Client: The target is a DNA-binding protein with this sequence: MTSTEENIIERYGALLTLPQVAELLHRSPEGLRVTLTRDNDVSRKLLPARIKIGRRVLFKTAAVARLFAE

The starting antibody Fv is: VH: QVHLVQSGAEVKEPGSSVTVSCKASGGTFKNLYVSWVRQAPGQGLEWMGGILMNFNLATSAQRFQGRVTFTADESTTTVYMDLSSLRSDDTAVYYCARLELVFSSFSPGSAYRTIWSWGQGTLVTVSS VL: EIVMTQSPATLSLSSGERATLSCRASRSVGSRLAWYQQKPGQAPRLLIYDATTRATGFSARFAGSGSGTEFTLTISSLQSEDSAIYYCQQSFQPNAYTFGQGTKVEIK

A model of the two together, with the target as the first chain:
């Protein structure tokens, strides 16, 4: 079985949408959106991966994948 | 191979709370998602929610919100399920289960979790 | 909440026969459907995931099919060790996984 980090890098493009990150974390998109407005373990790990391109909020795939590294 | 080992059977009074532990052993578990599923005697399976350990990110099924809490201790690779305000219909075997990511081949850029492996179960009996 | 309905409730067959178990979802779940085998006194065991992918440790006699709202588990040549209750389960809703009520398979 390929590691989770490797699978994320192989199966996604360079950037993840918030719904895609939510799926990886087993959350609804709205649930994740609320979680990211607070200071907690999730926001501290995910906000450094977050990037804005225009009006869209995205996440760097490699940075998110690293959170699943062994 | 990863093993999930649960704490022993409990007998509880109505109105009290119970904590069931689930320890993962036999490997490293940085991305461990543990869910809980219960089965009342002679009944089917009911998903309760779970927690992604390294993110301390818990999700509860709506019918248990307000009564169930999931916590994790990353240093011991143990998760805990706390169920409060117990009543007789909470009598069940409580299973912890490891969820694994499945990357759909039908929807590129899509993933979800499937219940992959189960602990041995913990009988919680709520006396009447 | 997505209701999963299994039929038949009980399937009694002779060894070597073909068993066909049905699972219907009240709304489309795409391919996010799993099957579990549970023997008396044991935890359930993952049998099929992503509708059609067989878990390691299960014989090719087990096959899953379907998508959307209609799913089938087939056991092509029933063996005595296949006697168990089989549950389907949808993973479409991350906050609301639901199981079918089960199909009991018996060897006569």
């Amino acid at each position: 079985m390929t590691s989770t980090e490797e699978n994320i890098i192989e199966r996604y493009g360079a950037l993840l949408t918030l719904p895609q990150v939510a799926e990886l974390l087993h959350r609804s998109p709205e649930g994740l959106r609320v979680t990211l407005t607070r200071d907690n373990d999730v926001s501290r790990k995910l906000l450094p991966a977050r990037i804005k391109i225009g009006r869209r909020v995205l996440f760097k795939t490699a940075a998110v994948a690293r959170l699943f590294a062994e | 191979q990863v093993h999930l080992v649960q704490s022993g059977a409990e007998v509880k009074e109505p109105g009290s709370s119970v904590t069931v532990s689930c320890k993962a052993s036999g490997g490293t578990f940085k991305n461990l998602y543990v869910s809980w599923v219960r089965q009342a005697p002679g009944q089917g399976l009911e998903w309760m929610g779970g927690i992604l350990m390294n993110f301390n990110l818990a999700t509860s099924a709506q019918r248990f919100q307000g009564r169930v809490t999931f916590t994790a201790d990353e240093s011991t690779t143990t998760v805990y399920m706390d169920l409060s305000s117990l009543r007789s219909d909470d009598t069940a075997v409580y299973y912890c289960a490891r969820l694994e990511l499945v990357f759909s081949s039908f929807s590129p850029g899509s993933a979800y979790r499937t219940i992959w492996s189960w602990g041995q179960g913990t009988l919680v009996t709520v006396s009447s | 909440e997505i209701v999963m309905t299994q039929s038949p409730a009980t399937l009694s067959l002779s060894s070597g026969e073909r068993a066909t178990l049905s699972c219907r979802a009240s709304r489309s779940v795409g391919s996010r459907l799993a099957w579990y085998q549970q023997k008396p006194g044991q935890a359930p065991r993952l049998l099929i995931y992503d509708a059609t992918t067989r878990a390691t440790g299960f014989s090719a006699r087990f096959a899953g099919s379907g998508s959307g709202t209609e799913f089938t588990l087939t056991i092509s040549s029933l063996q005595s060790e296949d006697s168990a209750i089989y549950y389907c389960q949808q993973s479409f809703q991350p906050n609301a996984y639901t199981f079918g009520q089960g199909t009991k398979v018996e060897i006569k």

Consultant: All the structures and binding effects discussed here are inferred by computation, not observed in experiments.

Client: Numbering each chain sequentially, what do heavy-chain Phe29Asn, Asn31Leu and Thr59Ile do together?

Consultant: They are predicted to diminish binding greatly. In the starting CDR-H1, Phe29 grazes target Glu70 and Asn31 rests against target Phe68. In CDR-H2, Thr59 hydrogen-bonds to target Arg27 and the His26 backbone, which an isoleucine side chain cannot do. The variant has no reliable modelled placement, and no single mutation can be blamed.

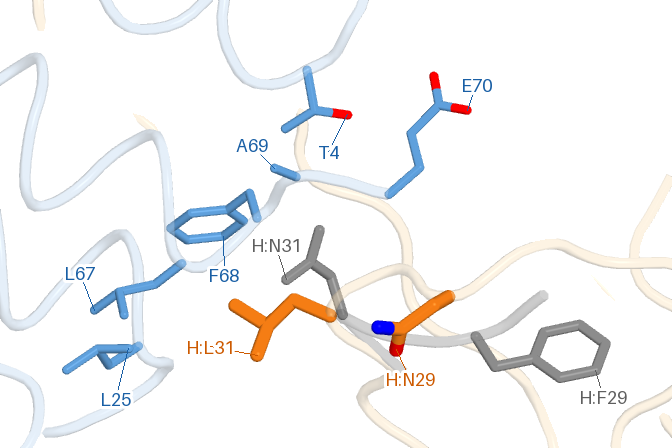
Heavy-chain Asn31Leu and Phe29Asn near target Phe68 and Glu70, with old side chains gray, new ones orange and target residues blue. Here and below, any dashes link polar atoms that lie close in one sampled model; the text follows the consensus of the predictions, so the two can differ.

Client: What about heavy-chain Asn31Glu alone?

Consultant: It is a far poorer predicted binder than the starting design. A neutral amide against target Phe68 becomes a longer, charged group. That may suit neither the aromatic ring nor nearby target Glu70, though the new contacts are too uncertain to tell.

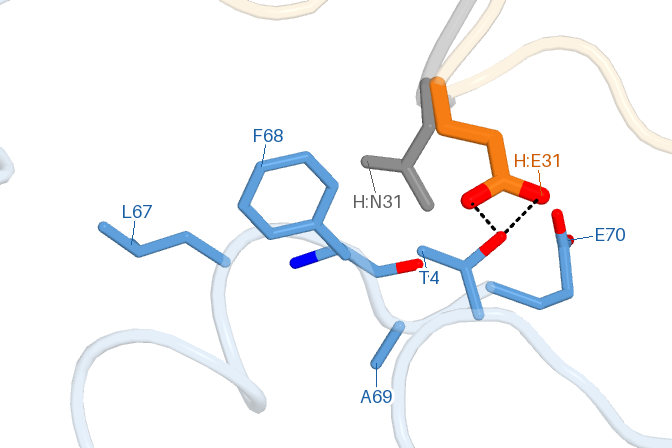
Heavy-chain Asn31Glu near target Thr4, Phe68 and Glu70.

Client: And heavy-chain Leu101Lys, in CDR-H3?

Consultant: Predicted binding falls sharply. Leu101 makes a hydrophobic contact with target Leu24, while the lysine variant yields no trustworthy complex. Burying a charge there is probably costly.

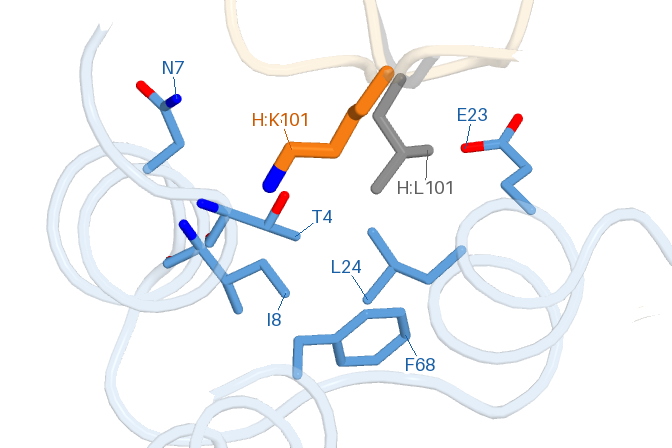
Heavy-chain Leu101Lys, overlaid on the earlier pose, near target Ile8 and Leu24.

Client: How does heavy-chain Arg113His fare?

Consultant: It is predicted to diminish binding. This CDR-H3 arginine hydrogen-bonds to the target's Leu24 backbone and lies against His26. Histidine keeps only the His26 contact, probably being too short for the bond, and heavy-chain Phe103 also loses touch with target Leu24. New bonds to target His26 from heavy-chain Tyr33 and light-chain Tyr97 apparently do not compensate.

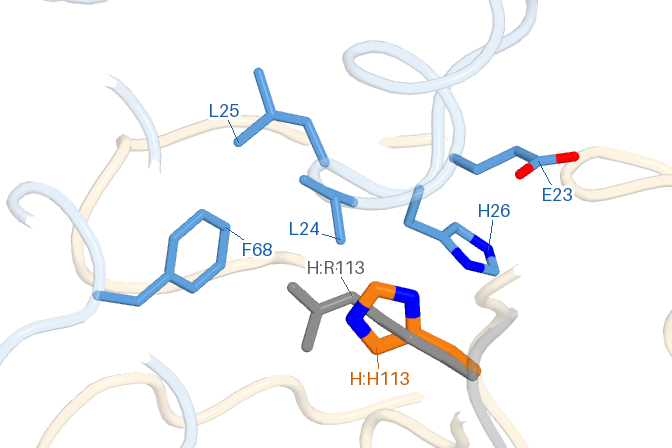
Heavy-chain Arg113His beside target Leu24 and His26.

Client: What happens with heavy-chain Thr28Asn?

Consultant: It is predicted to boost binding, giving the best design so far. Threonine in CDR-H1 hydrogen-bonds to target Glu70. Asparagine stays against Glu70 but bonds to the target's Phe68 backbone, while heavy-chain Lys30 gains contact with target Ala69. The amide's extra reach may anchor the loop better. Asn28 is carried forward.

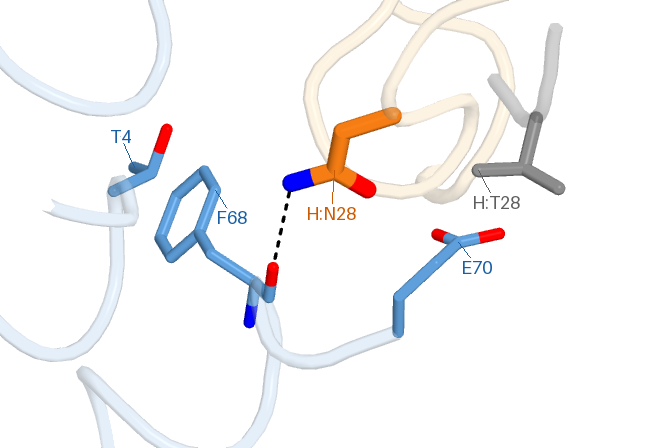
Heavy-chain Thr28Asn near target Phe68 and Glu70, with the old binder overlaid on the new pose.

Client: And adding heavy-chain Lys30Arg?

Consultant: That gives a poorer predicted binder. Lysine lies along target Phe68, Ala69 and Glu70. Arginine bonds to the Ala69 backbone and keeps Glu70 but leaves Phe68, and heavy-chain Asn31 loses its packing against target Thr4. In this setting, the bond may not repay the lost packing.

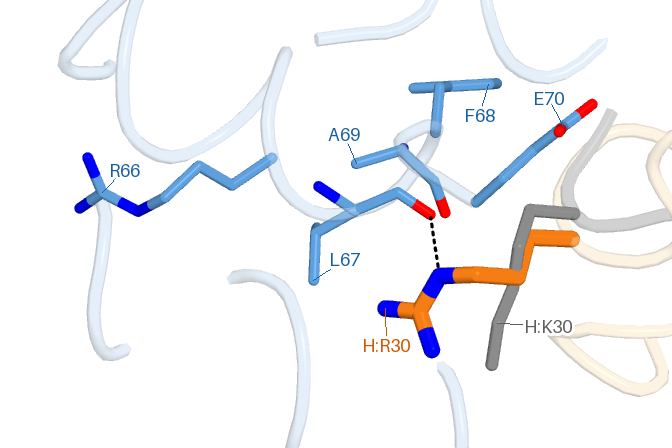
Heavy-chain Lys30Arg beside target Phe68, Ala69 and Glu70.

Client: What of heavy-chain Phe29Arg, Leu52Phe and Ala58Ile?

Consultant: Together they diminish predicted binding. Glancing contacts at positions 29 and 58 become backbone hydrogen bonds to target Glu70 and Arg27, respectively. In CDR-H2, Phe52 keeps leucine's contact with target Leu25 and adds Phe68. Heavy-chain Asn54 gains bonds to target Lys45, but heavy-chain Phe103 loses its backbone bond to target Arg11. These changes, mostly gains, do not explain the result.

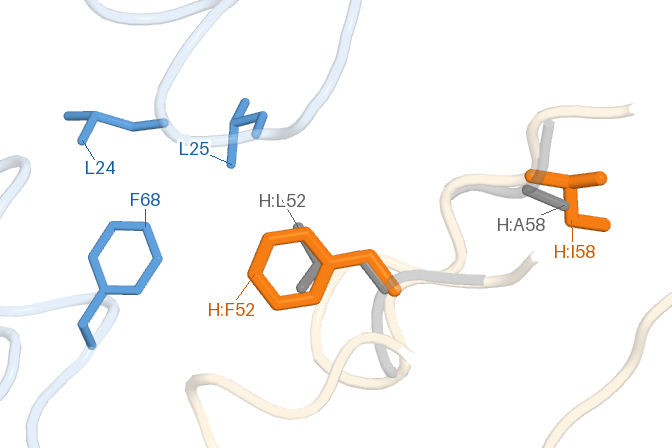
Heavy-chain Leu52Phe and Ala58Ile with target Leu24, Leu25 and Phe68.

Client: How about heavy-chain Tyr33Asp, Phe55Ile and Ala111Ser?

Consultant: This is a much poorer predicted binder, with no dependable pose. Beforehand, Tyr33 meets target His26, the Ala111 backbone bonds to target Glu23, and Phe55 nestles among target Leu25, Val42, Lys45, Leu67 and Phe68. Isoleucine may fill that largely hydrophobic patch less well, but its effect is not isolated.

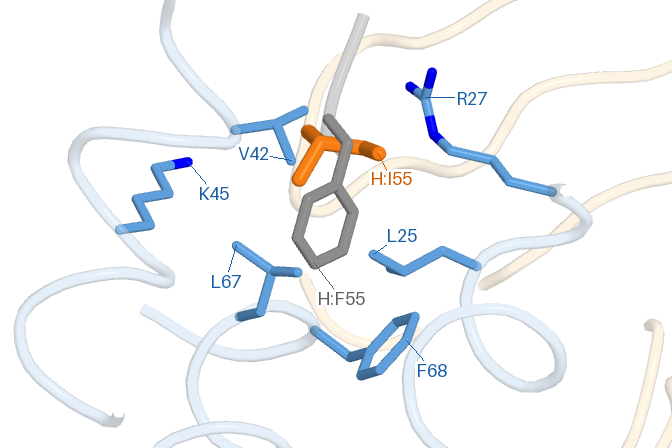
Heavy-chain Phe55Ile among target Leu25, Val42, Lys45, Leu67 and Phe68.

Client: What does heavy-chain Arg113Tyr do?

Consultant: It is expected to diminish binding. Tyrosine keeps both the bond to the target's Leu24 backbone and the His26 contact. Hydrogen bonds appear elsewhere, but heavy-chain Asn31 loses target Thr4 and heavy-chain Lys30 loses target Ala69. Since histidine also falls short, arginine's flexibility or charge may matter beyond the bond itself.

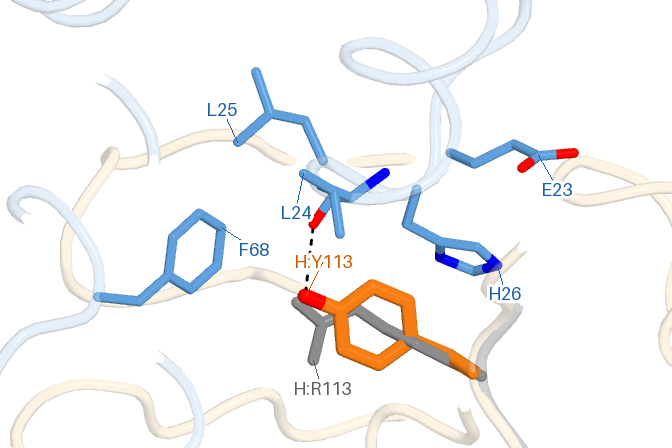
Heavy-chain Arg113Tyr beside target Leu24 and His26.

Client: And light-chain Gly30Asp, in CDR-L1?

Consultant: Predicted binding declines. Neither residue touches the target consistently, so the contacts offer no explanation.

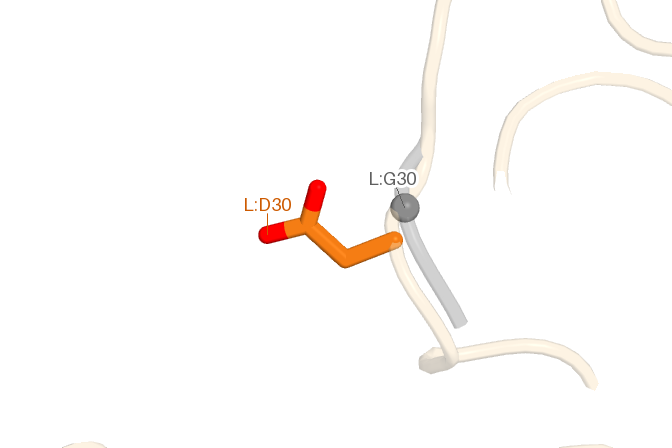
Light-chain Gly30Asp, with no target residue close enough to draw.

Client: What does heavy-chain Asn31Glu do with Asn28 present in that chain?

Consultant: Again, it is predicted to diminish binding greatly. Asn31 here hydrogen-bonds to target Thr4 and sits against Thr4 and Phe68. The glutamate variant cannot be placed with confidence, suggesting once more that extra length or charge fits badly.

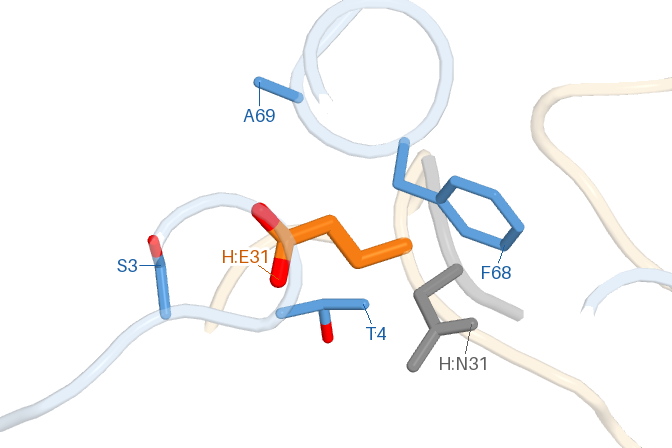
Heavy-chain Asn31Glu near target Ser3, Thr4 and Phe68.

Client: What about heavy-chain Leu52Phe and Gly109Ser with light-chain Pro94Ala?

Consultant: They make a far poorer predicted binder. The three positions keep their respective contacts with target Leu25, Gln20 and His26, and Ser109 in CDR-H3 adds target Tyr12. Heavy-chain Phe103 loses its backbone bond to target Arg11, which hardly explains so large a drop. Replacing glycine and proline might alter the loops' preferred shapes.

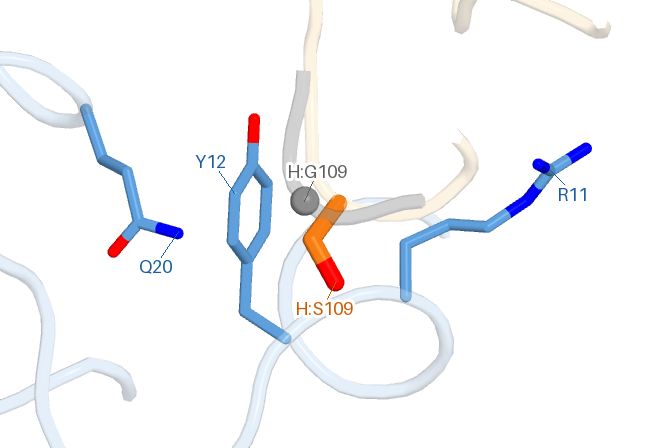
Heavy-chain Gly109Ser near target Arg11, Tyr12 and Gln20.

Client: And heavy-chain Asn31Tyr?

Consultant: Modelled binding drops steeply. Asparagine's contacts with target Thr4 and Phe68 give way to an uncertain arrangement. Tyrosine is neutral, so size may be the problem it shares with glutamate.

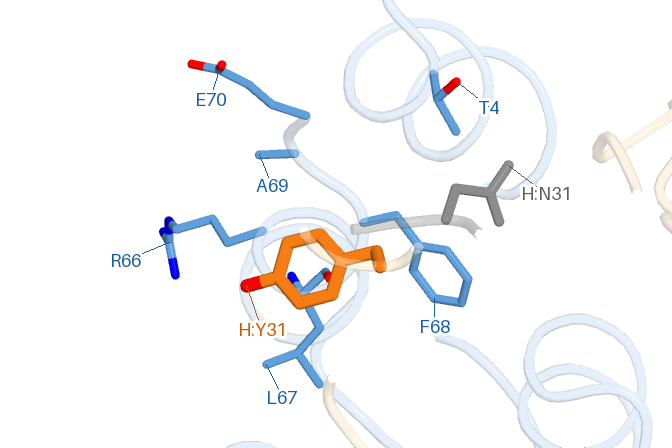
Heavy-chain Asn31Tyr near target Thr4 and Phe68.

Client: How does light-chain Gln93Asp fare?

Consultant: It is a better predicted binder, so the mutation joins heavy-chain Asn28 in the best design so far. Neither residue at this CDR-L3 position has a lasting target contact. An effect through charge or loop shape is possible, but the contacts do not show one.

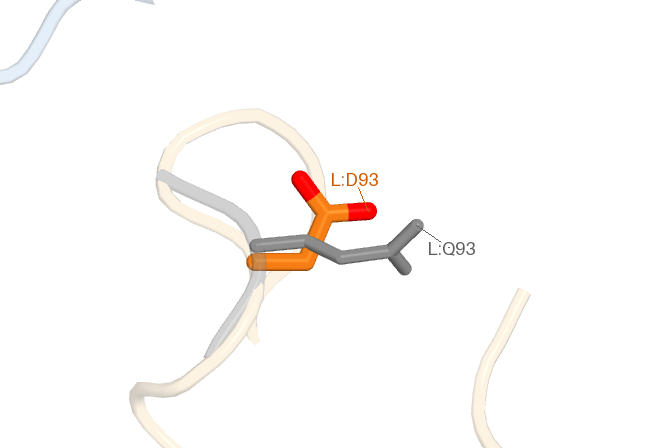
Light-chain Gln93Asp, with no target residue near enough to show.

Client: What about heavy-chain Asn31Gly, Leu52His and Gly109Pro?

Consultant: The combination is predicted to diminish binding. Gly31 gives up target Thr4 and only brushes Leu67 and Phe68. His52 adds a bond to the target's Leu25 backbone, while Pro109 keeps the bond to target Gln20 and gains Arg11 and Tyr12. Heavy-chain Asn54 trades its bond to target Leu67 for one to Lys45. The loss at position 31 may outweigh the gains, though it is not isolated.

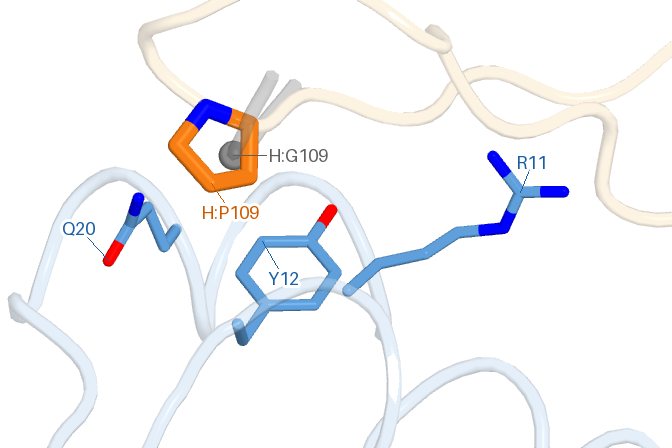
Heavy-chain Gly109Pro near target Arg11, Tyr12 and Gln20.

Client: And heavy-chain Tyr33Arg, Gly109Pro and Ser110Gly?

Consultant: That variant is a much poorer predicted binder. Beforehand, Tyr33 leans on target His26, Gly109 bonds to target Gln20, and Ser110 skims target Tyr12 and Glu23. No credible complex emerges afterwards. Losing the aromatic ring or reshaping CDR-H3 could each contribute.

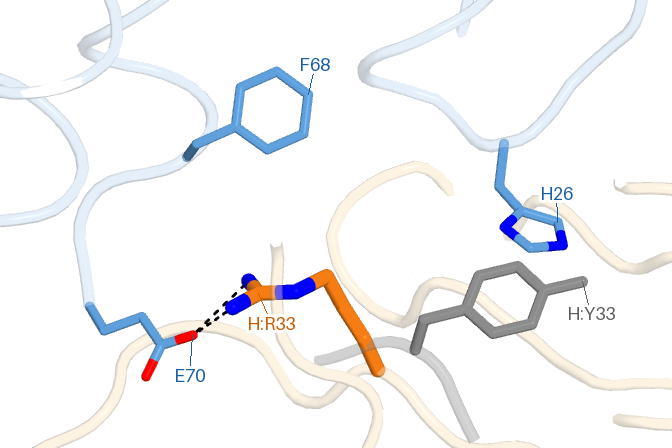
Heavy-chain Tyr33Arg with target His26, Phe68 and Glu70.

Client: What does heavy-chain Leu52Phe do by itself?

Consultant: It diminishes predicted binding. The ring retains leucine's contact with target Leu25 and reaches Phe68, while heavy-chain Asn54 gains bonds to target Lys45. Those gains leave the decline unexplained, although the bulkier ring might strain its surroundings.

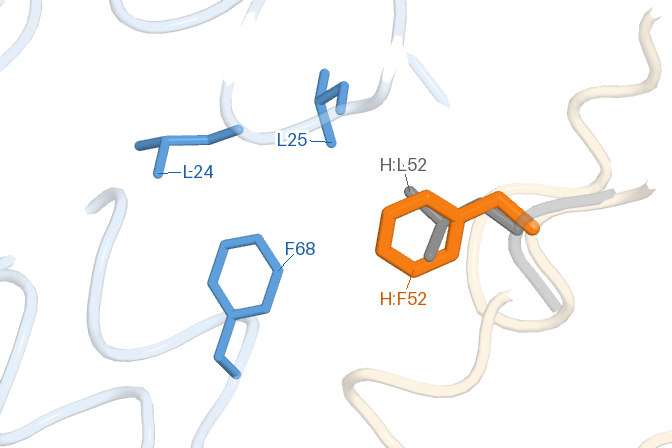
Heavy-chain Leu52Phe beside target Leu25 and Phe68.

Client: What about heavy-chain Lys30Arg and Asn54Phe with light-chain Tyr97Leu?

Consultant: They are predicted to boost binding greatly, and all are kept. Arg30 stays against target Phe68, exchanging lysine's Ala69 contact for a bond to the target's Arg66 backbone. Phe54 gives up asparagine's bond to the target's Leu67 backbone, instead lying against target Lys45 and bonding to it through its own backbone. The ring may suit lysine's hydrocarbon stem.

Light-chain Leu97 keeps tyrosine's contact with target His26, which heavy-chain Leu99 now also meets. Heavy-chain Asn56 gains a bond to target Asp41, and light-chain Pro94 reaches target Arg27. No mutation can take sole credit, particularly as Lys30Arg alone lowers predicted binding in an earlier design.

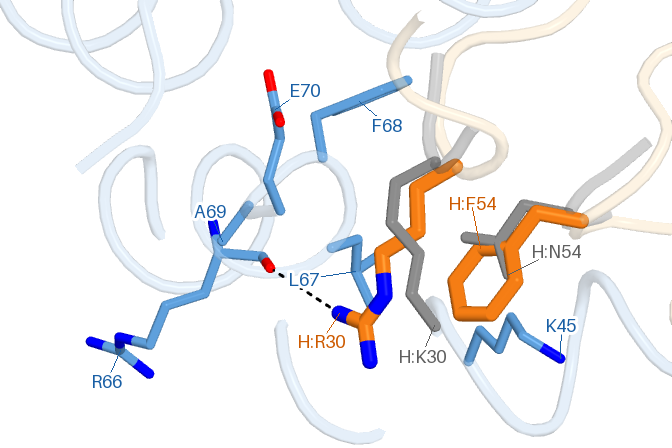
Heavy-chain Lys30Arg and Asn54Phe near target Lys45, Arg66 and Phe68.

Client: Which design is best overall?

Consultant: The one carrying heavy-chain Thr28Asn, Lys30Arg and Asn54Phe with light-chain Gln93Asp and Tyr97Leu. It is a far better predicted binder than the start, with a confidently modelled interface. Its sequence is: VH: QVHLVQSGAEVKEPGSSVTVSCKASGGNFRNLYVSWVRQAPGQGLEWMGGILMFFNLATSAQRFQGRVTFTADESTTTVYMDLSSLRSDDTAVYYCARLELVFSSFSPGSAYRTIWSWGQGTLVTVSS VL: EIVMTQSPATLSLSSGERATLSCRASRSVGSRLAWYQQKPGQAPRLLIYDATTRATGFSARFAGSGSGTEFTLTISSLQSEDSAIYYCQQSFDPNALTFGQGTKVEIK

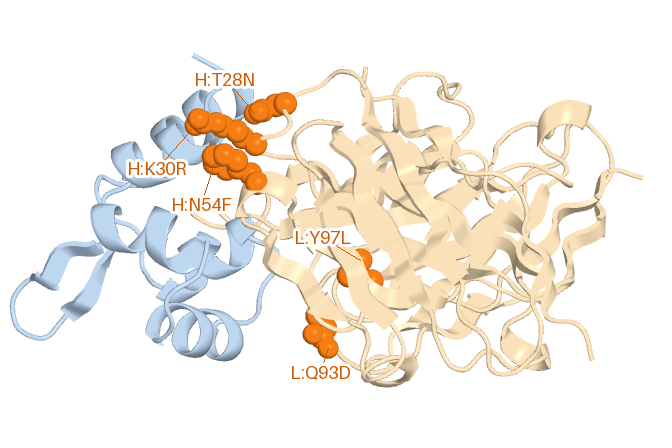
The whole final complex, with the target pale blue, the binder pale orange and side chains that differ from the start as orange spheres.

Client: So what does this target want from a binder?

Consultant: The predictions favor a hydrophobic center edged with hydrogen bonds. Heavy-chain Leu52, Phe55 and Leu57 cover the patch around target Leu25, heavy-chain Leu101 meets target Leu24, and heavy-chain Phe103 lies against the target's Asn7 to Tyr12 stretch. Heavy-chain Tyr33 and Arg113 and light-chain Pro94 and Leu97 surround target His26, while light-chain Arg32 forms a salt bridge with target Glu23.

They also favor small amides at heavy-chain 28 and 31, aspartate at light-chain 93 and, as a set, heavy-chain Arg30 and Phe54 with light-chain Leu97. In the heavy chain, they argue against larger residues at 31, phenylalanine at 52, lysine at 101, and histidine or tyrosine at 113. Aspartate at light-chain 30 is disfavored too. Replacing heavy-chain Tyr33, Phe55 or Gly109 looks risky, though that evidence comes only from combined mutations.